Researcher: The target is a helix-turn-helix RpiR-type domain protein from Chloroflexota. Its site combines arginine-rich helices with loops, one of them acidic. The binder is an antibody Fv, numbered sequentially along each chain.

Target: MFLGDPSLTLPASSQAHAESRRPKEVSMFKERIAQHYARLGRNQKRIADFLTQEYREAAFMNGSAVSQRLDVDPATVTRLAQRLGYAGYPELLREIQELVKQELKAAYG

Starting design: VH: DVQLQESGPGLVKPSQSLSLTCTVTGYISEKYNHYNWIRQFPGNKLEWMGYIHFKGPTEYNPSLKSRISITRDTSKNQFFLQLNSVTTEDTATYYCAIDYYNSDYWGQGTLVTVSA VL: DIVLTQSPTIMSVSPGEKVTLTCSASSSVDTDDLYWYQQKPGSSPKVWIYSASKLASGVPARFSGSGSGTSYSLTISSMEAEDAASYFCLQDLYSMPTFGGGTKLELK

Backbone model:
């Protein structure tokens, strides 16, 4: 799934509405980013790229740390999370952390 | 120290394809950039045409989506615009641009005239 | 899509006068996503103000930006000859980047 086509959802190996039982935490933030990408502002796109490409690093970073890492306003990190449908960055962060936890469990479990 | 330069034919006939190259010199330290094409019509109106993302995905202005293609050759540090089925209404100055933090880098622009 | 409207299309101002350029959006725009560009004849546009109010590097302190929601402005406290240029607002929040139609600022 490429970020440059906002009409795509992450059908991920998966198809239509009948596949509603996927673990939401594992793929949801990447799917939301893909769906919203074209409508994100310039710095929001930079944050979104960082979160999808470096999610293992991002899992250990609060909003202030992300803002410092990318040299963006902390408010921009919050607004991105809200534009993706989260209450704020902490909720988005929990999904990122769940993905990392699931990957570690699969690798060592 | 990043510089962009547009190149390509300045005159294109109606119904043919417009093809432009943007050559990038210098170093961009961030890997989240978007490689854009923007055009400016007679009368100065600016229109964003689309981009190709550093990772390869493209996004196009819906008004152009049926006839535009943006591609990239990372080995030559170049990206390209192709606009098919042009009309005289596509006459414009074409710019390439790369976003960088809160700013951007633009080329000098190249005038493309669509005329019989 | 968000339509940005800039009026007037041309503005003539004497040296030393205060200038206010306006940009009106068809829907609310976040200040973080509102930019002003300056373009001189024969040159490409340059980011002049970003995040509605922050000056790009090298922009003289006589420039300022303000606004929120659907109404934004660029102000020059005292017009200088070098400020004669076209000024465009840009938003990139919804669907795709869109530019205003521009205001050509001329020295009287």
């Amino acid at each position: 799934m490429f970020l440059g086509d906002p009409s795509l959802t992450l059908p991920a190996s998966s198809q239509a509405h009948a596949e509603s039982r996927r673990p939401k935490e594992v793929s949801m933030f990447k799917e939301r980013i893909a769906q919203h990408y074209a409508r994100l502002g310039r710095n929001q796109k930079r944050i979104a790229d960082f979160l999808t490409q470096e999610y293992r690093e991002a899992a250990f970073m609060n909003g202030s740390a992300v803002s410092q890492r990318l040299d963006v306003d902390p408010a921009t990190v919050t607004r991105l999370a809200q534009r993706l449908g989260y209450a704020g960055y902490p909720e988005l962060l929990r999904e990122i952390q769940e993905l990392v936890k699931q990957e570690l469990k699969a690798a060592y479990g | 120290d990043v510089q962009l330069q547009e190149s390509g034919p300045g005159l294109v006939k109606p119904s043919q394809s417009l093809s432009l190259t943007c050559t990038v010199t210098g170093y961009i330290s961030e890997k989240y950039n978007h490689y854009n094409w923007i055009r400016q019509f007679p009368g100065n109106k600016l229109e964003w045409m689309g981009y190709i993302h550093f990772k390869g995905p493209t996004e196009y202005n819906p008004s152009l989506k049926s006839r535009i293609s943006i591609t990239r050759d990372t080995s030559k540090n170049q990206f390209f615009l192709q606009l098919n089925s042009v009309t005289t209404e596509d006459t414009a100055t074409y710019y390439c641009a790369i976003d960088y933090y809160n700013s951007d880098y633009w080329g000098q622009g190249t005038l493309v005239t669509v005329s019989a | 899509d968000i339509v940005l409207t800039q009026s007037p299309t041309i503005m003539s101002v004497s040296p030393g006068e205060k200038v206010t350029l306006t940009c009106s959006a068809s829907s609310s725009v976040d200040t973080d996503d509102l930019y002003w560009y300056q373009q001189k004849p024969g040159s490409s546009p340059k980011v002049w103000i970003y995040s509605a109010s922050k000056l790009a590097s090298g922009v003289p302190a006589r420039f300022s930006g303000s606004g929120s929601g659907t109404s934004y402005s660029l102000t020059i406290s005292s017009m200088e000859a070098e400020d004669a240029a076209s000024y465009f607002c840009l938003q990139d929040l919804y669907s795709m980047p869109t530019f205003g139609g521009g205001t050509k600022l001329e020295l009287k």

Modeller: All structures and outcomes here are computed rather than measured, with each change judged by how a structure predictor scores the interface.

Researcher: What happens with heavy-chain H34F plus light-chain Y94S and S95A?

Modeller: The variant ranks far worse. Originally, heavy-chain H34 hydrogen-bonds to target Y37, while both light-chain residues skim target R39. The new complex is too uncertain to assign blame.

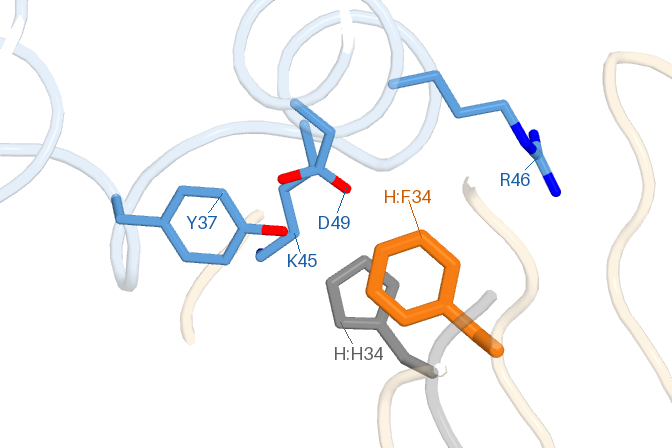
Heavy-chain H34F near target Y37 and K45, with old side chains gray, new ones orange and target residues blue. In every panel, a dashed line is a polar contact in that particular model; the text follows the consensus of the predictions, so the two can differ.

Researcher: And heavy-chain Y32L and Y51I with light-chain Y35Q?

Modeller: Predicted binding is much weaker. These tyrosines rested against target R46 through Q53, K45 and R42, respectively. Losing their broad rings may matter, but no reliable pose emerges.

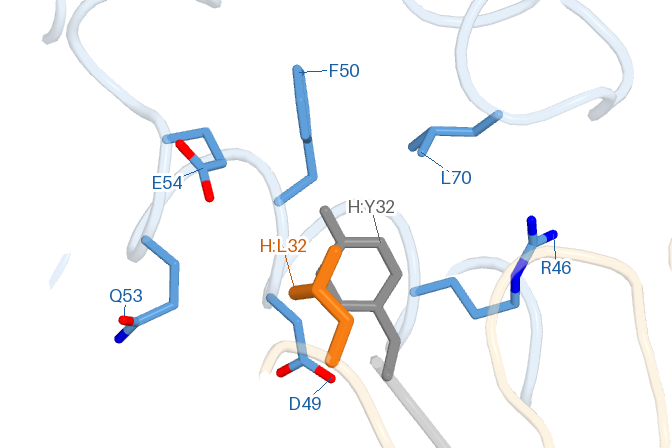
Heavy-chain Y32L beside target R46, D49, F50 and Q53.

Researcher: What about light-chain D30G and Y35N?

Modeller: They are predicted to be very harmful, leaving the placement uncertain. Glycine cannot keep the aspartate's salt bridges to target R79 and R83, and asparagine offers target R42 no ring.

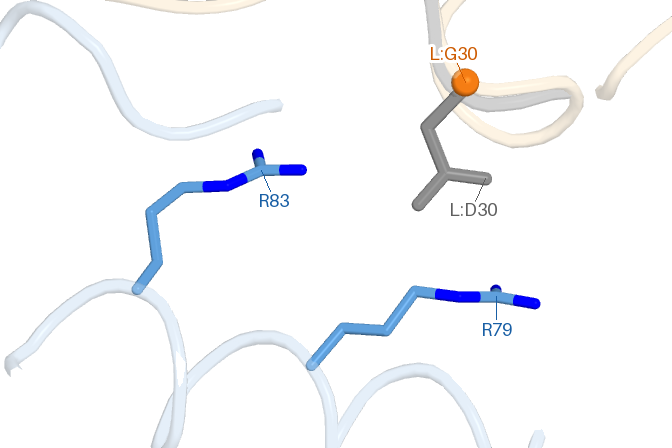
Light-chain D30G, laid onto the earlier pose, near target R79 and R83.

Researcher: Heavy-chain E59N and S103T, with light-chain D30Y?

Modeller: This ranks about the same. Light-chain Y30 lies against target R79 without the salt bridges, suggesting they are dispensable. Heavy-chain T103 keeps the backbone hydrogen bond to target R42, while N59 loosens contact with target A38.

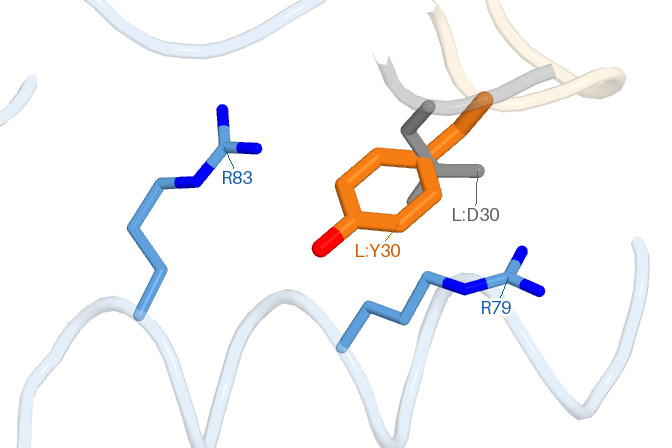
Light-chain D30Y beside target R79 and R83.

Researcher: How do light-chain Y35E and K54Y fare?

Modeller: Far worse by the score, with no dependable pose. They remove the ring against target R42 and a salt bridge to target D73. Every variant replacing light-chain Y35 so far fares badly, though always alongside other swaps.

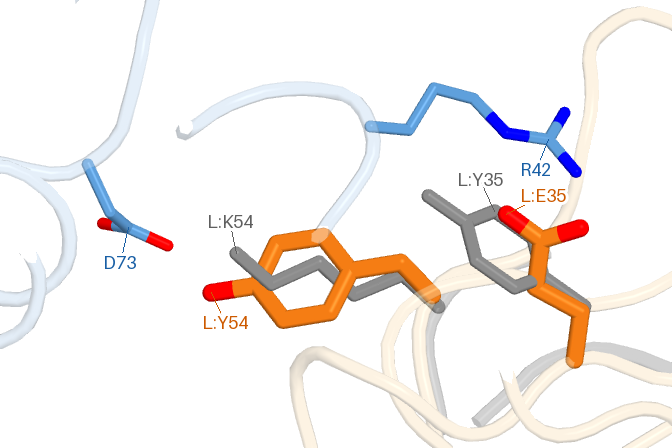
Light-chain Y35E and K54Y, laid onto the earlier pose, near target R42 and D73.

Researcher: Heavy-chain S103K with light-chain D33Y?

Modeller: The pair is predicted to weaken binding. The tyrosine trades a salt bridge to target R83 for contacts with target G41 and Q44. The lysine loses the backbone bond to target R42, perhaps through charge repulsion.

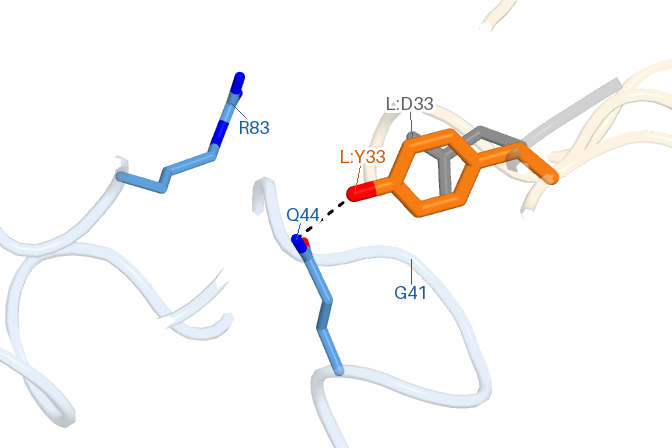
Light-chain D33Y among target G41, Q44 and R83.

Researcher: Heavy-chain T58P and N102S, plus light-chain D92E?

Modeller: That ranks far worse, and the docking is unclear. Heavy-chain T58 had no stable contact, and N102 bonded to target N43. Light-chain D92 held target R42 by backbone and side chain, a geometry the longer glutamate may not fit.

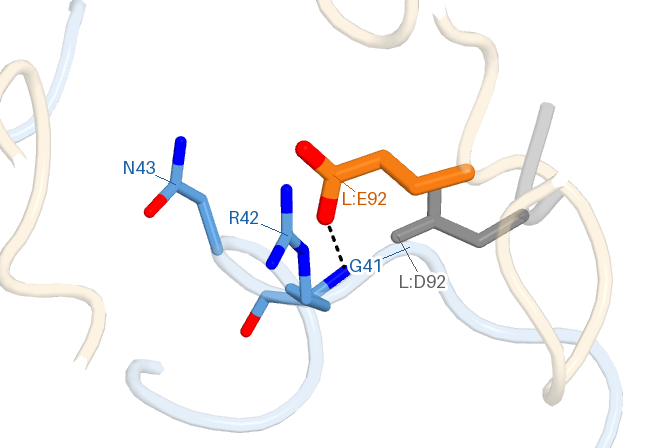
Light-chain D92E near target G41, R42 and N43.

Researcher: What about heavy-chain H34F with Y101G, in CDR-H1 and CDR-H3?

Modeller: It ranks better and becomes the working design. The pose shifts: phenylalanine gives up the hydrogen bond to target Y37 and lies against target R42, K45 and R46, whose long side chains can suit a ring. Glycine only brushes target R46 and D71, where tyrosine sat, possibly making room. Neither swap earns sole credit.

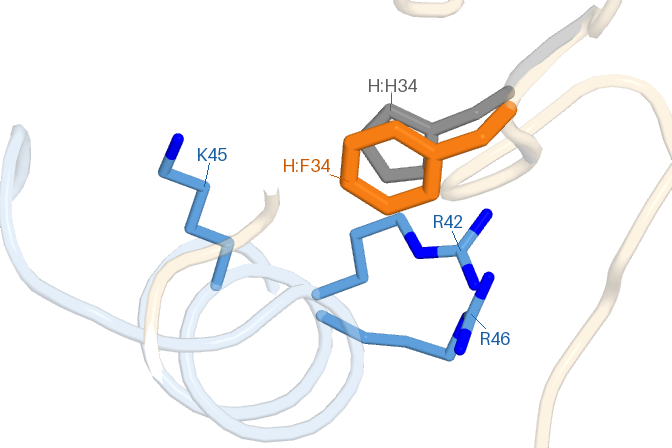
Heavy-chain H34F by target R42, K45 and R46, with the old binder laid onto the new pose.

Researcher: From there, heavy-chain N102T and light-chain D32S?

Modeller: Predicted binding is weaker. Threonine keeps the backbone bond to target D71 but loses the hydrogen bond to target N43. Serine, shorter and uncharged, gives up a hydrogen bond to target T76 and a salt bridge to target R79.

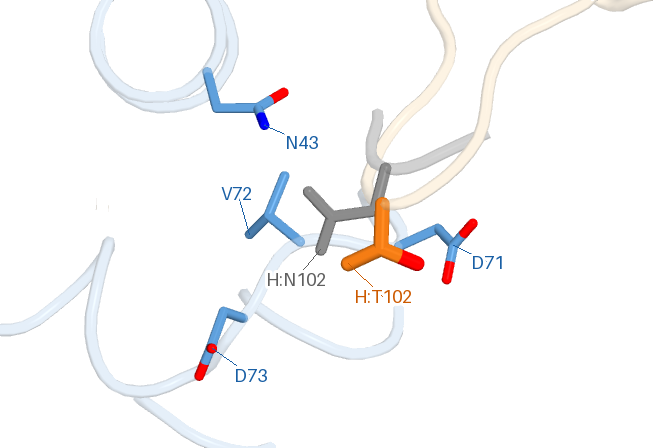
Heavy-chain N102T near target N43, D71 and V72.

Researcher: Suppose heavy-chain F34H and G101Y come with light-chain D30G?

Modeller: The result is inferior by the score. The reversions restore histidine's bond to target Y37 and tyrosine's contact with target R46, but the pose shifts and heavy-chain Y32 leaves target R46 and L70. Light-chain G30 loses both salt bridges.

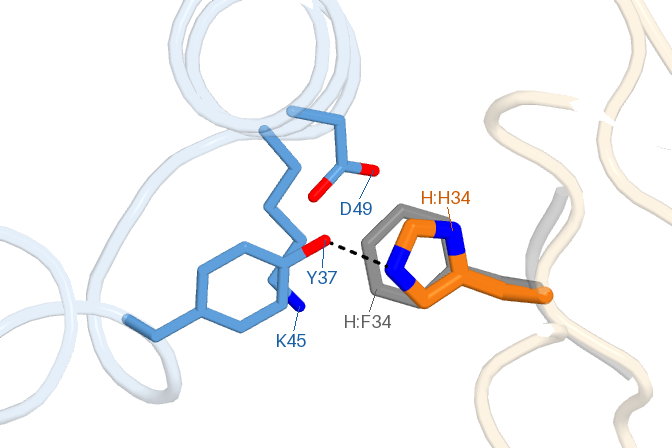
Heavy-chain F34H near target Y37 and K45, with the old binder laid onto the new pose.

Researcher: Heavy-chain Y100F with light-chain Y94I?

Modeller: They are predicted to weaken binding greatly. Isoleucine loses the tyrosine's contact with target R39, and heavy-chain Y51 parts from target R42 and K45. Heavy-chain position 100 is marginal before and after, so its contacts explain little.

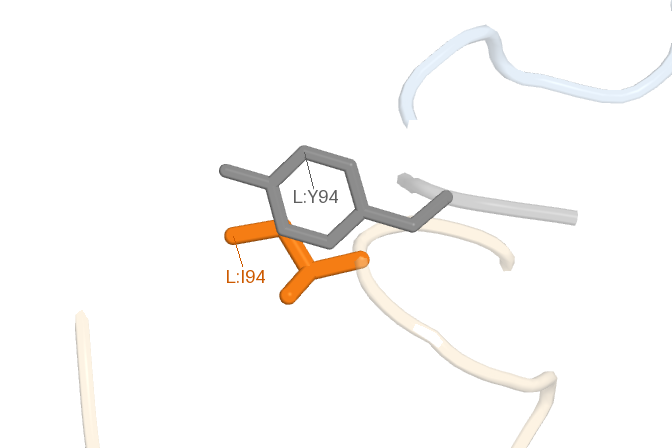
Light-chain Y94I, with the old binder laid onto the new pose and no target residue close enough to draw.

Researcher: Heavy-chain Y32D and F34Y, plus light-chain T31D?

Modeller: This ranks far worse, without a trustworthy pose. Heavy-chain Y32 covered target R46, D49, F50 and L70, where aspartate would offer less surface and might repel D49. Heavy-chain Y34 adds a hydroxyl to the ring facing target K45; light-chain T31 was peripheral.

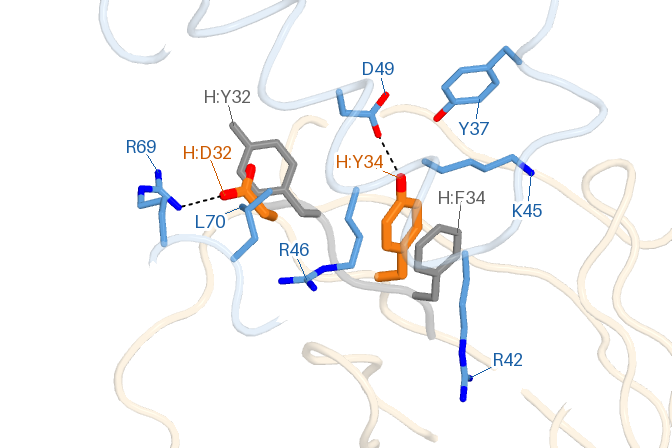
Heavy-chain Y32D and F34Y near target K45, R46, D49 and L70.

Researcher: Light-chain D30I, T31V and L93N?

Modeller: Predicted binding is much weaker. Isoleucine forfeits the salt bridges to target R79 and R83, valine makes no lasting contact, and asparagine loses the backbone bond to target G41. Heavy-chain F34, N36 and Y51 also release target R42.

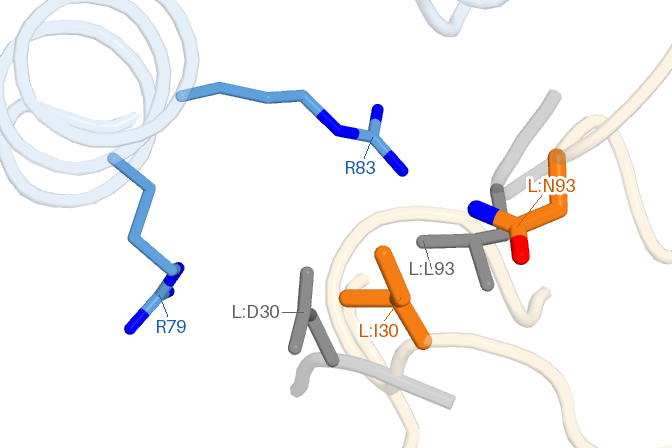
Light-chain L93N and D30I near target R79 and R83.

Researcher: And light-chain L93G with Y94S, in CDR-L3?

Modeller: That is superior by the score, so both carry forward. Local contacts don't explain it, since the backbone bond to target G41 and the contact with target R39 both fade. Smaller residues may permit the accompanying shift, in which heavy-chain Y32 reaches target Q53 and E54, and heavy-chain H53 bonds to target Y37.

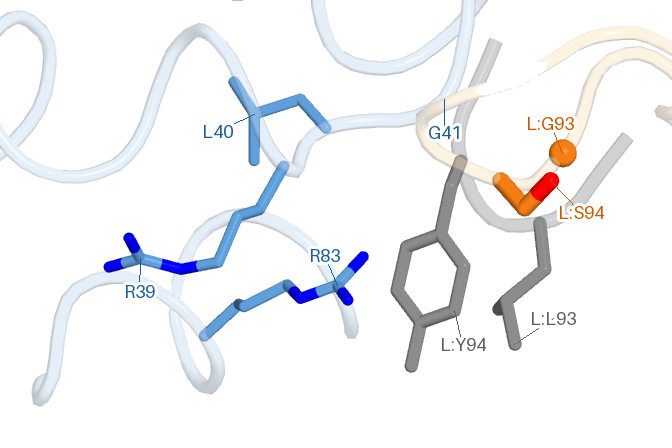
Light-chain Y94S and L93G beside target R39, L40, G41 and R83.

Researcher: Heavy-chain D99S and S103T, with light-chain S94Y?

Modeller: These are predicted to be helpful and join the working design. Heavy-chain S99 surrenders a salt bridge to target R42, but heavy-chain D104 takes it up and T103 adds a backbone bond there. The restored tyrosine, larger than the serine that grazed target L40 and G41, now leans on target R83. Their separate contributions are unknown.

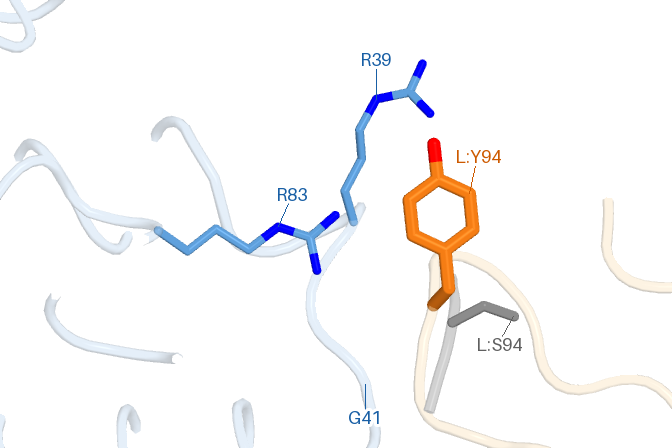
Light-chain S94Y near target R39, G41 and R83.

Researcher: Light-chain D32Y and G93A?

Modeller: The variant ranks far worse. The aspartate hydrogen-bonded to target N43, T76 and the D73 backbone, whereas tyrosine merely rests on target A75, perhaps too bulky for that niche. Alanine makes only faint contacts, like the glycine, and the pose moves.

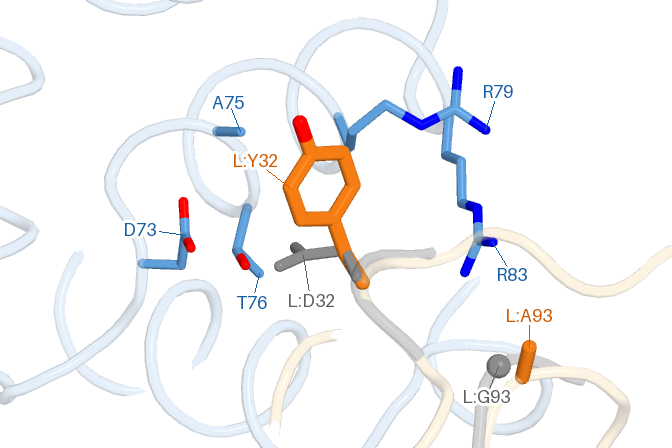
Light-chain D32Y and G93A near target D73, A75, T76 and R83, with the old binder laid onto the new pose.

Researcher: Heavy-chain F34I with light-chain Y94I?

Modeller: Together they are predicted to be very harmful. The rings lay against target K45 and R83, respectively, which the isoleucines scarcely reach. Branched side chains may substitute poorly for flat ones here.

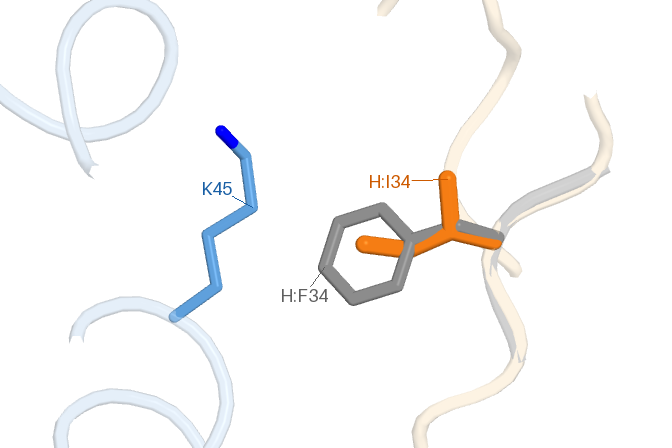
Heavy-chain F34I beside target K45, with the old binder laid onto the new pose.

Researcher: Heavy-chain Y100E and T103Q, with light-chain D32W?

Modeller: It is far inferior by the score. Tryptophan replaces the aspartate's hydrogen bonds with simple contact against target A75 and T76, and glutamine loses the backbone bond to target R42. Heavy-chain position 100 stays marginal as the pose shifts.

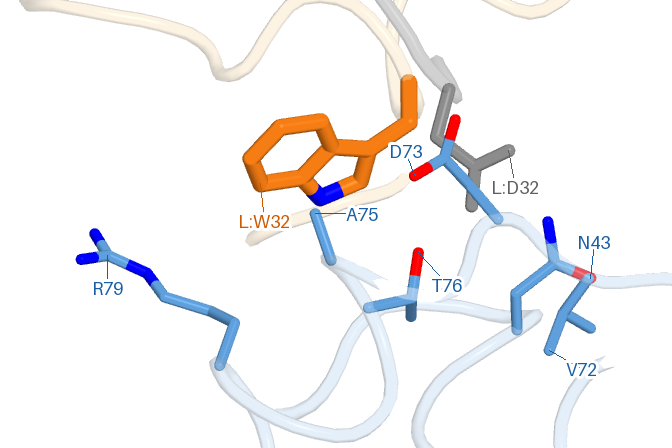
Light-chain D32W near target N43, D73, A75 and T76.

Researcher: Which design is best overall?

Modeller: The one carrying heavy-chain H34F, D99S, Y101G and S103T with light-chain L93G. It ranks far better than the start, with a confidently predicted interface.

Final design: VH: DVQLQESGPGLVKPSQSLSLTCTVTGYISEKYNFYNWIRQFPGNKLEWMGYIHFKGPTEYNPSLKSRISITRDTSKNQFFLQLNSVTTEDTATYYCAISYGNTDYWGQGTLVTVSA VL: DIVLTQSPTIMSVSPGEKVTLTCSASSSVDTDDLYWYQQKPGSSPKVWIYSASKLASGVPARFSGSGSGTSYSLTISSMEAEDAASYFCLQDGYSMPTFGGGTKLELK

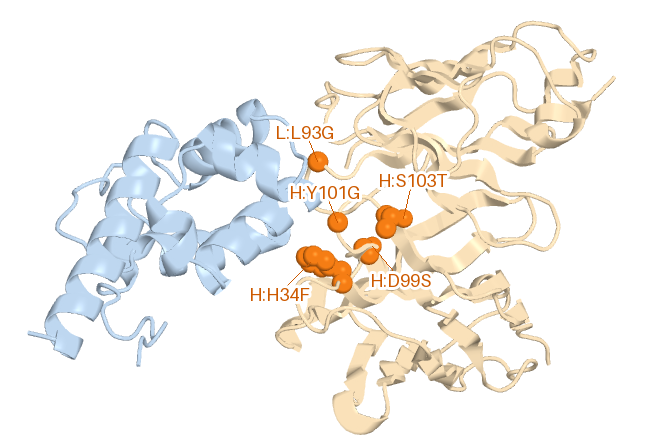
The final complex, with target pale blue, binder pale orange and side chains differing from the start as orange spheres.

Researcher: What does this target want from a binder?

Modeller: The predictions favor surrounding target R42 with an acid at heavy-chain D104, a ring at light-chain Y35, and backbone bonds from heavy-chain G101 and T103 and light-chain D92. They favor aromatics at heavy-chain Y32, F34 and H53, facing target Q53, K45 and Y37, and at light-chain Y94, facing target R83. Compact polar side chains suit the acidic loop and its surroundings: light-chain D32 bonds to target N43, D73 and T76, and heavy-chain N102 to target D71. Glycines at heavy-chain 101 and light-chain 93 may leave useful room.

Because the swaps come in groups, the cautions are inferences. The predictions disfavor bulky rings at light-chain 32, isoleucine at heavy-chain 34 or light-chain 94, long side chains at heavy-chain 103, and losing the tyrosine at heavy-chain 32 or light-chain 35.